# Changing a minibinder against a replication protein A OB domain

The target is the replication protein A OB domain-containing protein from Macrosiphini.

Target sequence: MEFEFIKLKNLADVNKDQTIDIIGIIKHIGKVQTSTTAKGAILKRKEIVIIDDTKSKISLILWDTPQIDNFEGTVNDSIILKNVQVFDYYGVKNLGHPSITLINSNIEEAKRLTQ

Starting binder: MTLEERADQVLMIIAELSDEKKYDDEGKEEFVEALKEFIEEYEKAVEEGDEEVIEEFKKNAALVFQLFVFKLKDTPFGPELEKAFEEVVKKAEQ

All structures and outcomes here are computed predictions, and none has been confirmed by experiment.

## 1. A61->M/K73->Y

Binder A61, in helix 3, rests against target Y90, while loop residue K73 grazes target D17. Predicted binding holds with both changes, so the parent sequence stays. M61 reaches target Y89 as well as Y90, and Y73 finds no stable partner. The extra contact brings the pair no net benefit.

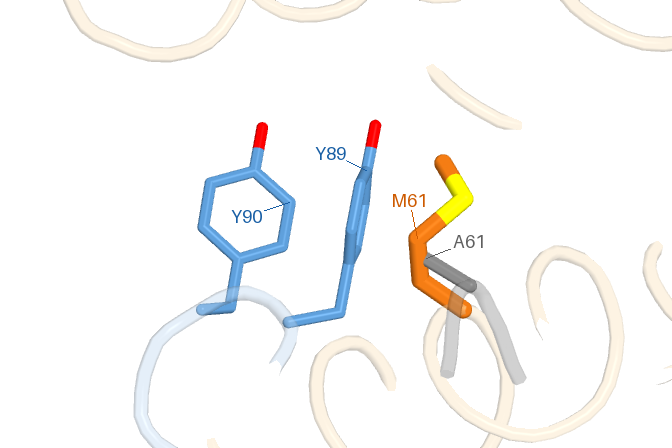
A61->M beside target Y89 and Y90, with the old side chain gray, the new one orange and target residues blue. Each close-up shows one of several predicted models, with close polar atoms joined by dashes; the discussion ignores those that don't recur across predictions.

## 2. A92->I

Binder A92, in helix 4, only brushes target Y90. Once isoleucine is introduced, the modelled interaction remains about as strong, and the change is not kept. I92 does pack against Y90, but more nonpolar contact from this position appears to add little.

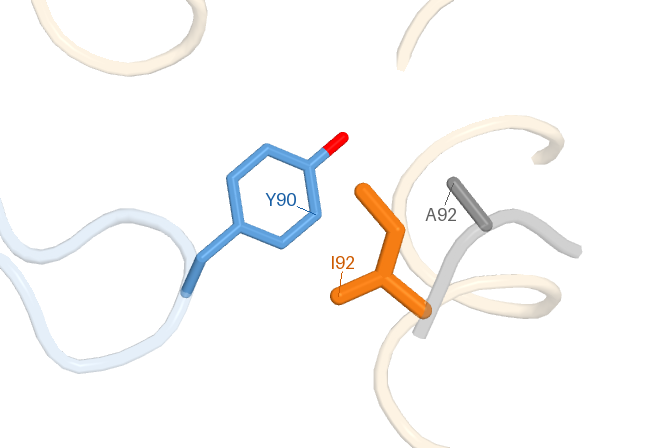
A92->I next to target Y90.

## 3. D8->N/F57->T/A62->P

D8, in the binder's helix 1, grazes target R45. In helix 3, F57 lies against target Y90 and A62 against target V92. Introducing these changes lowers predicted affinity, and they are discarded.

N8 has no lasting contact, T57 still meets Y90, and P62 only skims target Y89, V92 and N94. Proline lacks the backbone NH that a helix needs, so it may disturb helix 3, although its effect is not isolated.

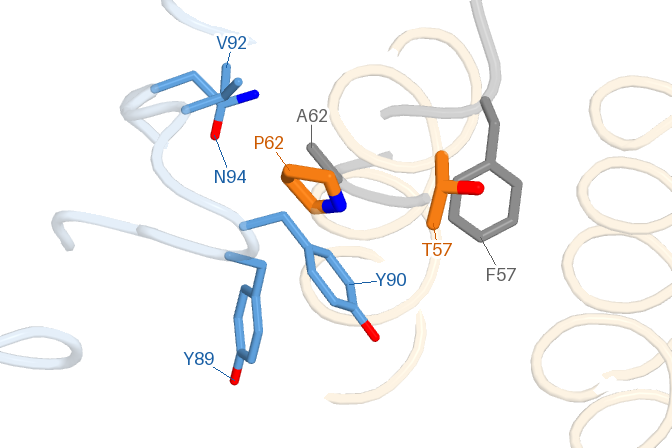
A62->P and F57->T with target Y89, Y90, V92 and N94.

## 4. L63->M/E93->R

Binder L63, in helix 3, sits against target R45, I61 and W63, and E93, in helix 4, against target Y90. This mutant is predicted to bind much like the parent sequence, which is retained.

M63 keeps all of leucine's partners, as suits a similar nonpolar side chain. R93 adds a hydrogen bond to the backbone of Y90, but binder F57, K58 and A61 lose contact with that tyrosine, so gains and losses may cancel.

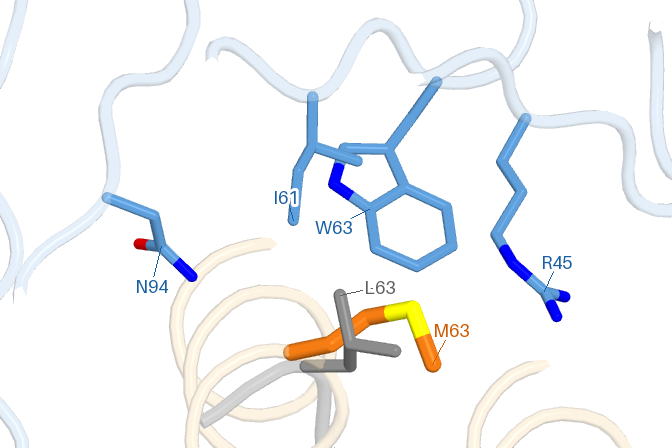
L63->M among target R45, I61, W63 and N94.

## 5. E16->T/F65->L

Binder E16, in helix 1, packs against target T37 and K39, hydrogen-bonding to T37 and the K39 backbone. F65, in helix 3, contacts target Y89 and Y90. The predicted effect is a drop in binding, so neither change is kept.

T16 hardly reaches T37, and L65 meets only Y89. The shorter threonine gives up hydrogen bonds and leucine offers less surface than an aromatic ring; either could account for the drop.

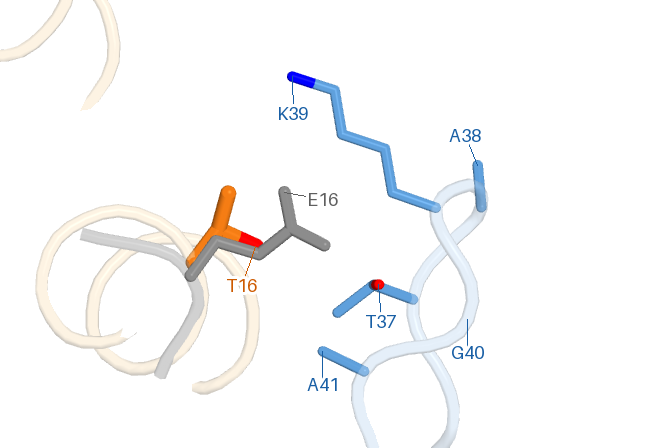
E16->T facing target T37 through A41.

## 6. A15->Y/F65->W/K73->R

Binder A15, in helix 1, touches target L43, F65 lies against target Y89 and Y90, and K73 grazes target D17. This mutant is predicted to outperform the parent sequence and takes its place.

Y15 spreads across target A41, I42 and L43, W65 packs against Y89 alone, and R73 forms a salt bridge with D17. Elsewhere, binder E4 and D8 gain hydrogen bonds to target Q33 and S35, while binder K71 loses its salt bridge to target D64. Broader aromatic surfaces and a better charge pair plausibly help, but the credit cannot be divided.

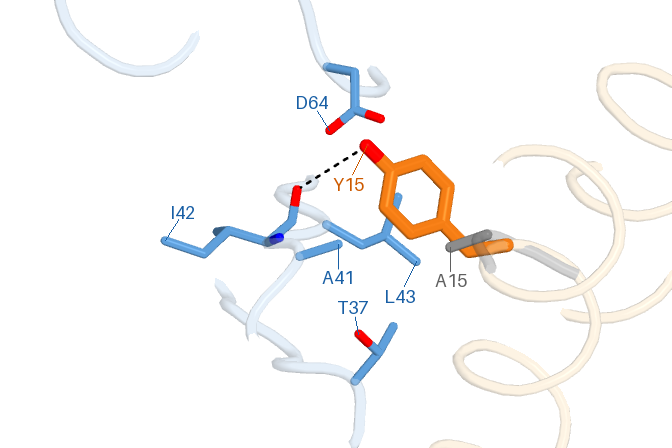
A15->Y with target T37, A41, I42, L43 and D64.

## 7. L11->W/F70->M

Binder L11, in helix 1, lightly touches target L43, R45 and W63. F70, in helix 3, nestles against target W63, F87, G96 and H97. Predicted binding worsens sharply, and the parent sequence stays.

W11 presses against R45 and W63, M70 keeps only W63 and H97, and binder Q66 loses its hydrogen bond to W63. The bulky tryptophan may crowd this region, with the loss of the F70 ring possibly contributing.

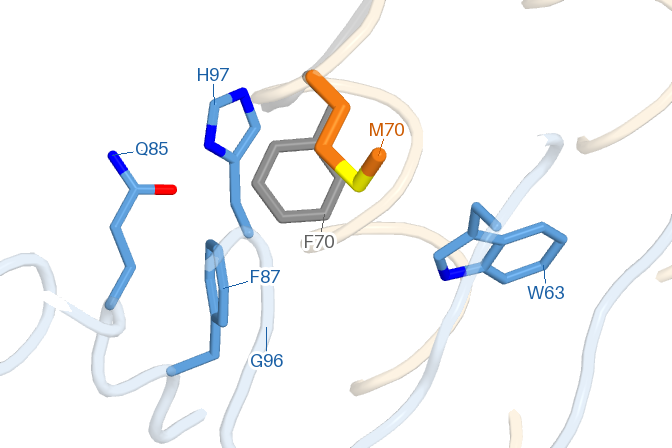
F70->M among target W63, Q85, F87, G96 and H97.

## 8. A61->H/R73->K

Binder A61 now contacts target Y89 and Y90, and R73 pairs with target D17. Once these changes are introduced, the modelled interaction weakens, so both are dropped.

H61 meets the same tyrosines, but K73 loses the salt bridge. Arginine's longer reach and broad charged group probably suit D17 better than lysine does, though the histidine could also carry a cost.

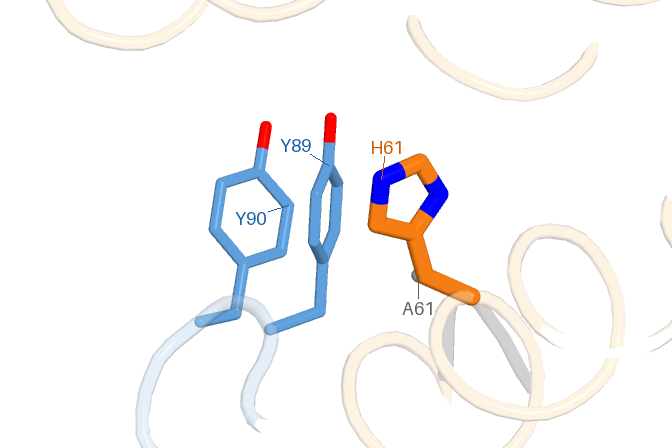
A61->H beside target Y89 and Y90.

## 9. E20->Q/F70->Q

Binder E20, in helix 1, forms a salt bridge with target K39, and F70 contacts target W63, F87, G96 and H97. Introducing the two glutamines reduces predicted affinity, and the mutant is set aside.

Q20 replaces the charge pair with a hydrogen bond, while Q70 only brushes the ring's former partners. A polar amide is likely a poor fit for this largely aromatic patch, and the lost charge may matter too.

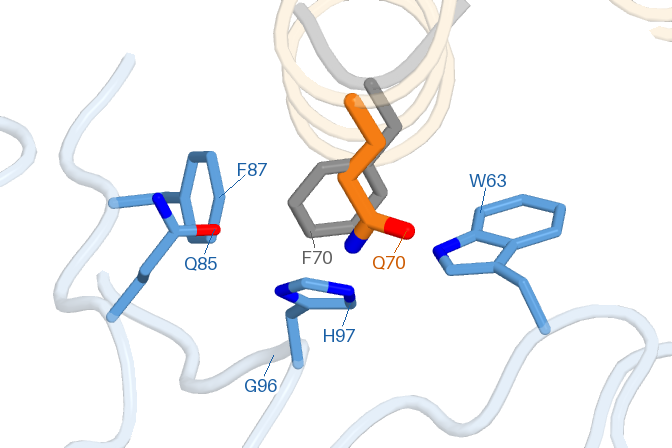
F70->Q with target W63, Q85, F87, G96 and H97.

## 10. M12->A/K59->R

Binder M12, in helix 1, lies against target S35 and T36, and K59, in helix 3, grazes target V92. The mutant is predicted to be a better binder and becomes the parent sequence.

A12 only skims target S35, T36 and T37, and R59 still just grazes V92. The contacts do not explain the gain, although a small, helix-favoring alanine might sit more comfortably against this polar strand.

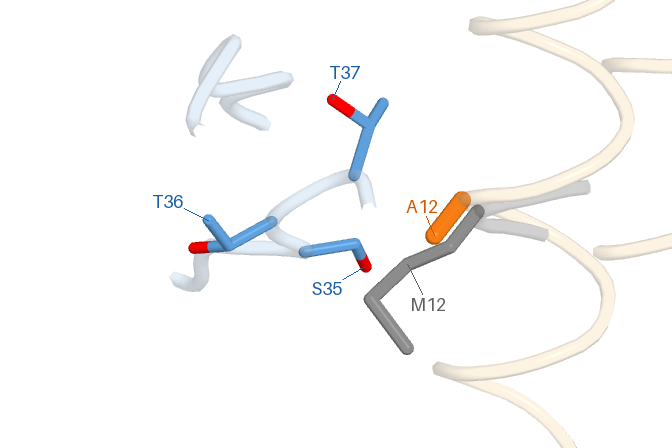
M12->A opposite target S35, T36 and T37.

## 11. Y15->R/F70->M/V89->G

Binder Y15 packs against target A41 and L43 and hydrogen-bonds to target D64. F70 occupies its aromatic patch, and V89, in helix 4, touches target Y90. No clear change in binding is predicted, and the parent sequence stays.

R15 forms a salt bridge with D64, hydrogen-bonds to the target I42 backbone and touches target T37. M70 retains only target W63, while the G89 backbone hydrogen-bonds to target Y89. New polar bonds may offset lost packing. Since methionine at 70 is tolerated here, W11 becomes the likelier source of the large drop in mutant 7.

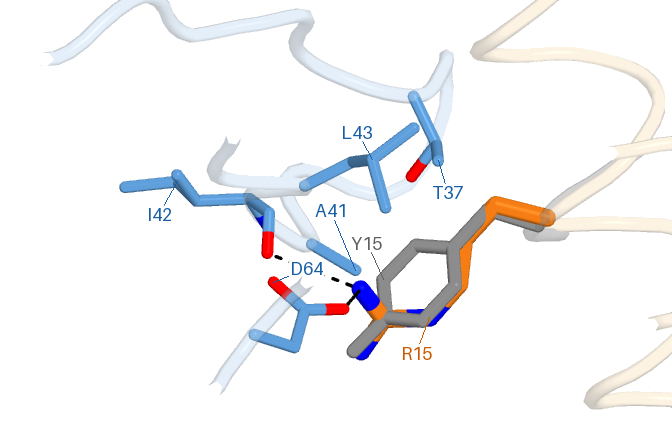
Y15->R with target T37, A41, I42, L43 and D64.

## 12. E93->Y

Binder E93 rests against target Y90. The tyrosine mutant is predicted to perform better than the parent sequence and is carried forward.

Y93 has the same partner, binder V89 gains contact with target Y89, and binder Y15 loses its hydrogen bond to target D64. This change stands alone, so the gain belongs to it. An aromatic ring probably complements Y90 better than a charged carboxylate does.

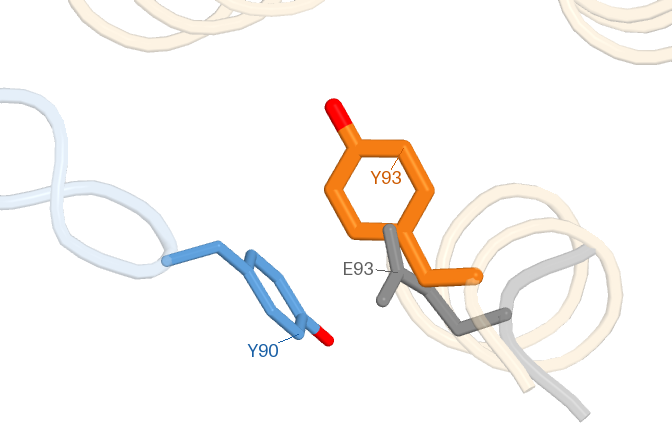
E93->Y next to target Y90.

## 13. D8->E/L67->T

Binder D8 now hydrogen-bonds to target S35 and forms a salt bridge with target R45. L67, in helix 3, packs against target L43 and W63. Predicted binding worsens, and neither change is kept.

E8 preserves the salt bridge but loses the S35 bond. T67 scarcely reaches W63, and binder F70 loses contact with target W63 and F87. A smaller, more polar residue at 67 may loosen the hydrophobic center, though E8 could share the cost.

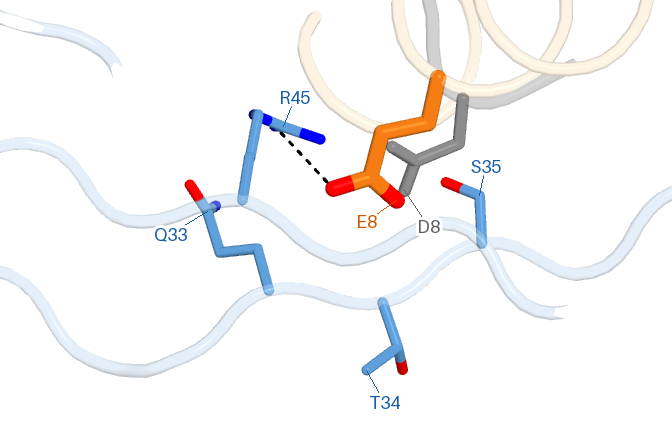
D8->E with target Q33, T34, S35 and R45.

## 14. E4->Q

Binder E4, near the start of helix 1, hydrogen-bonds to target Q33. Once glutamine is introduced, the modelled interaction persists at about the same strength, and the parent sequence stays. Q4 loses the bond and only grazes target R45, suggesting that this peripheral bond contributes little.

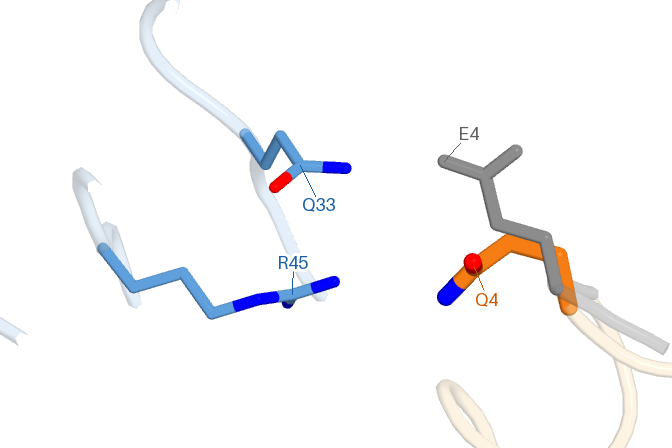
E4->Q near target Q33 and R45.

## 15. E4->L

The same binder glutamate, bonded to target Q33, now becomes leucine. Introducing it leaves predicted affinity essentially unchanged, so E4 remains. L4 just brushes target Q33 and R45. With acidic, neutral polar and nonpolar side chains faring alike, this position appears permissive.

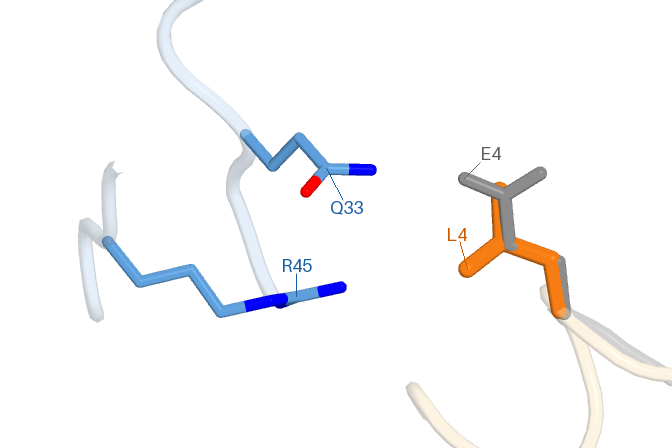
E4->L near target Q33 and R45.

## 16. L63->E/V89->T

Binder L63 packs against target R45, I61 and W63, and binder V89 against target Y89 and Y90. This mutant is predicted to be a poorer binder than the parent sequence and is discarded.

E63 gains a salt bridge with R45 and keeps I61, but loses W63 and sits near the negative charge of target E47. T89 trades packing for a hydrogen bond to Y89. Charge repulsion and lost nonpolar contact plausibly outweigh the new bonds.

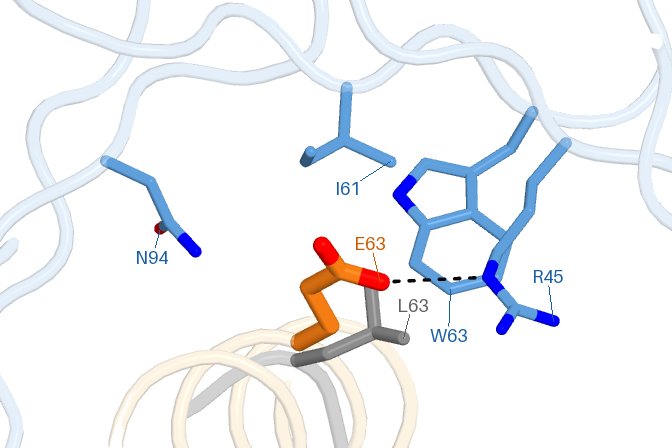
L63->E among target R45, I61, W63 and N94.

## 17. E20->Q/K58->R/A62->I

Binder E20 pairs with target K39. In helix 3, K58 grazes target V92 and A62 packs against it. A large fall in binding is predicted, and the changes are rejected.

Q20 nearly loses K39, and R58 still only grazes V92. I62 contacts target F87, Y89, V92, K93 and N94, while binder Q66 loses its hydrogen bond to the target L95 backbone. The branched isoleucine may be too large for this spot, and the missing salt bridge may add to the loss.

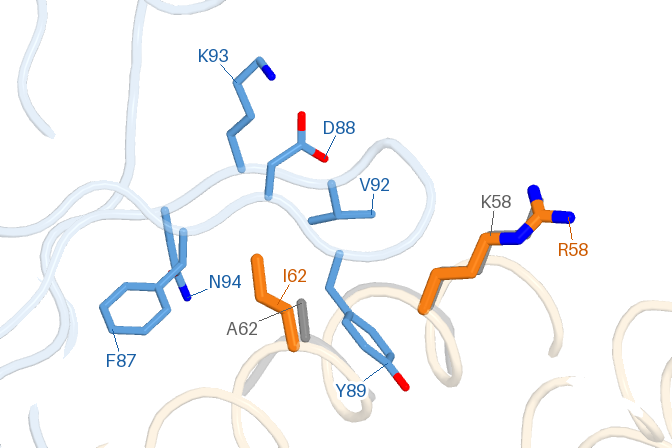
A62->I and K58->R with target F87, D88, Y89, V92, K93 and N94.

## What this target wants from a binder

The best design is mutant 12, carrying M12->A/A15->Y/K59->R/F65->W/K73->R/E93->Y. It is predicted to bind far better than the starting binder, with a confidently modelled interface.

Final binder: MTLEERADQVLAIIYELSDEKKYDDEGKEEFVEALKEFIEEYEKAVEEGDEEVIEEFKRNAALVWQLFVFKLRDTPFGPELEKAFEEVVKKAYQ

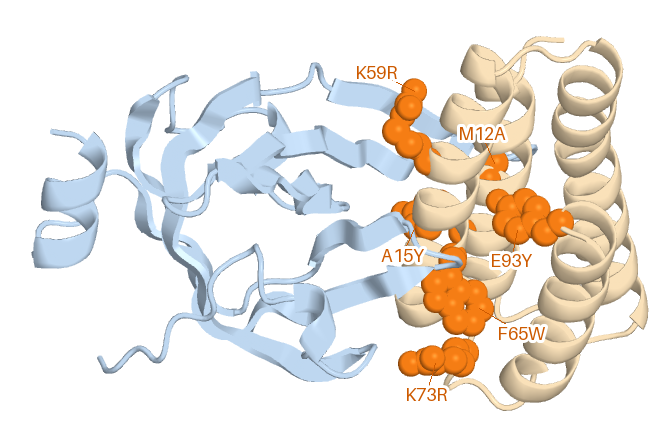
The final complex, with the target pale blue, the binder pale orange and side chains that differ from the start as orange spheres.

The predictions favor a nonpolar center on helix 3, where binder L63, L67 and F70 surround target W63, and V69 and F70 meet target F87. Methionine is tolerated at 63 and, in one combination, at 70. Binder Q66, never itself changed, supplies hydrogen bonds to target W63, N94 and the L95 backbone.

Around that center, the predictions favor aromatic binder residues: Y15 over target A41 and L43, W65 against target Y89, and Y93 against target Y90, the only gain traced to a single change. The favored designs also pair binder D8 with target R45, binder E20 with target K39, and binder R73 with target D17. Alanine suits binder positions 12 and 62, while position 4 appears flexible.

The changes to avoid, all inferred from combined mutants, are extra bulk at binder 11, proline or isoleucine at 62, polar or charged side chains at 63, 67 and 70, and substitutions that give up the contacts of E16, E20 or R73.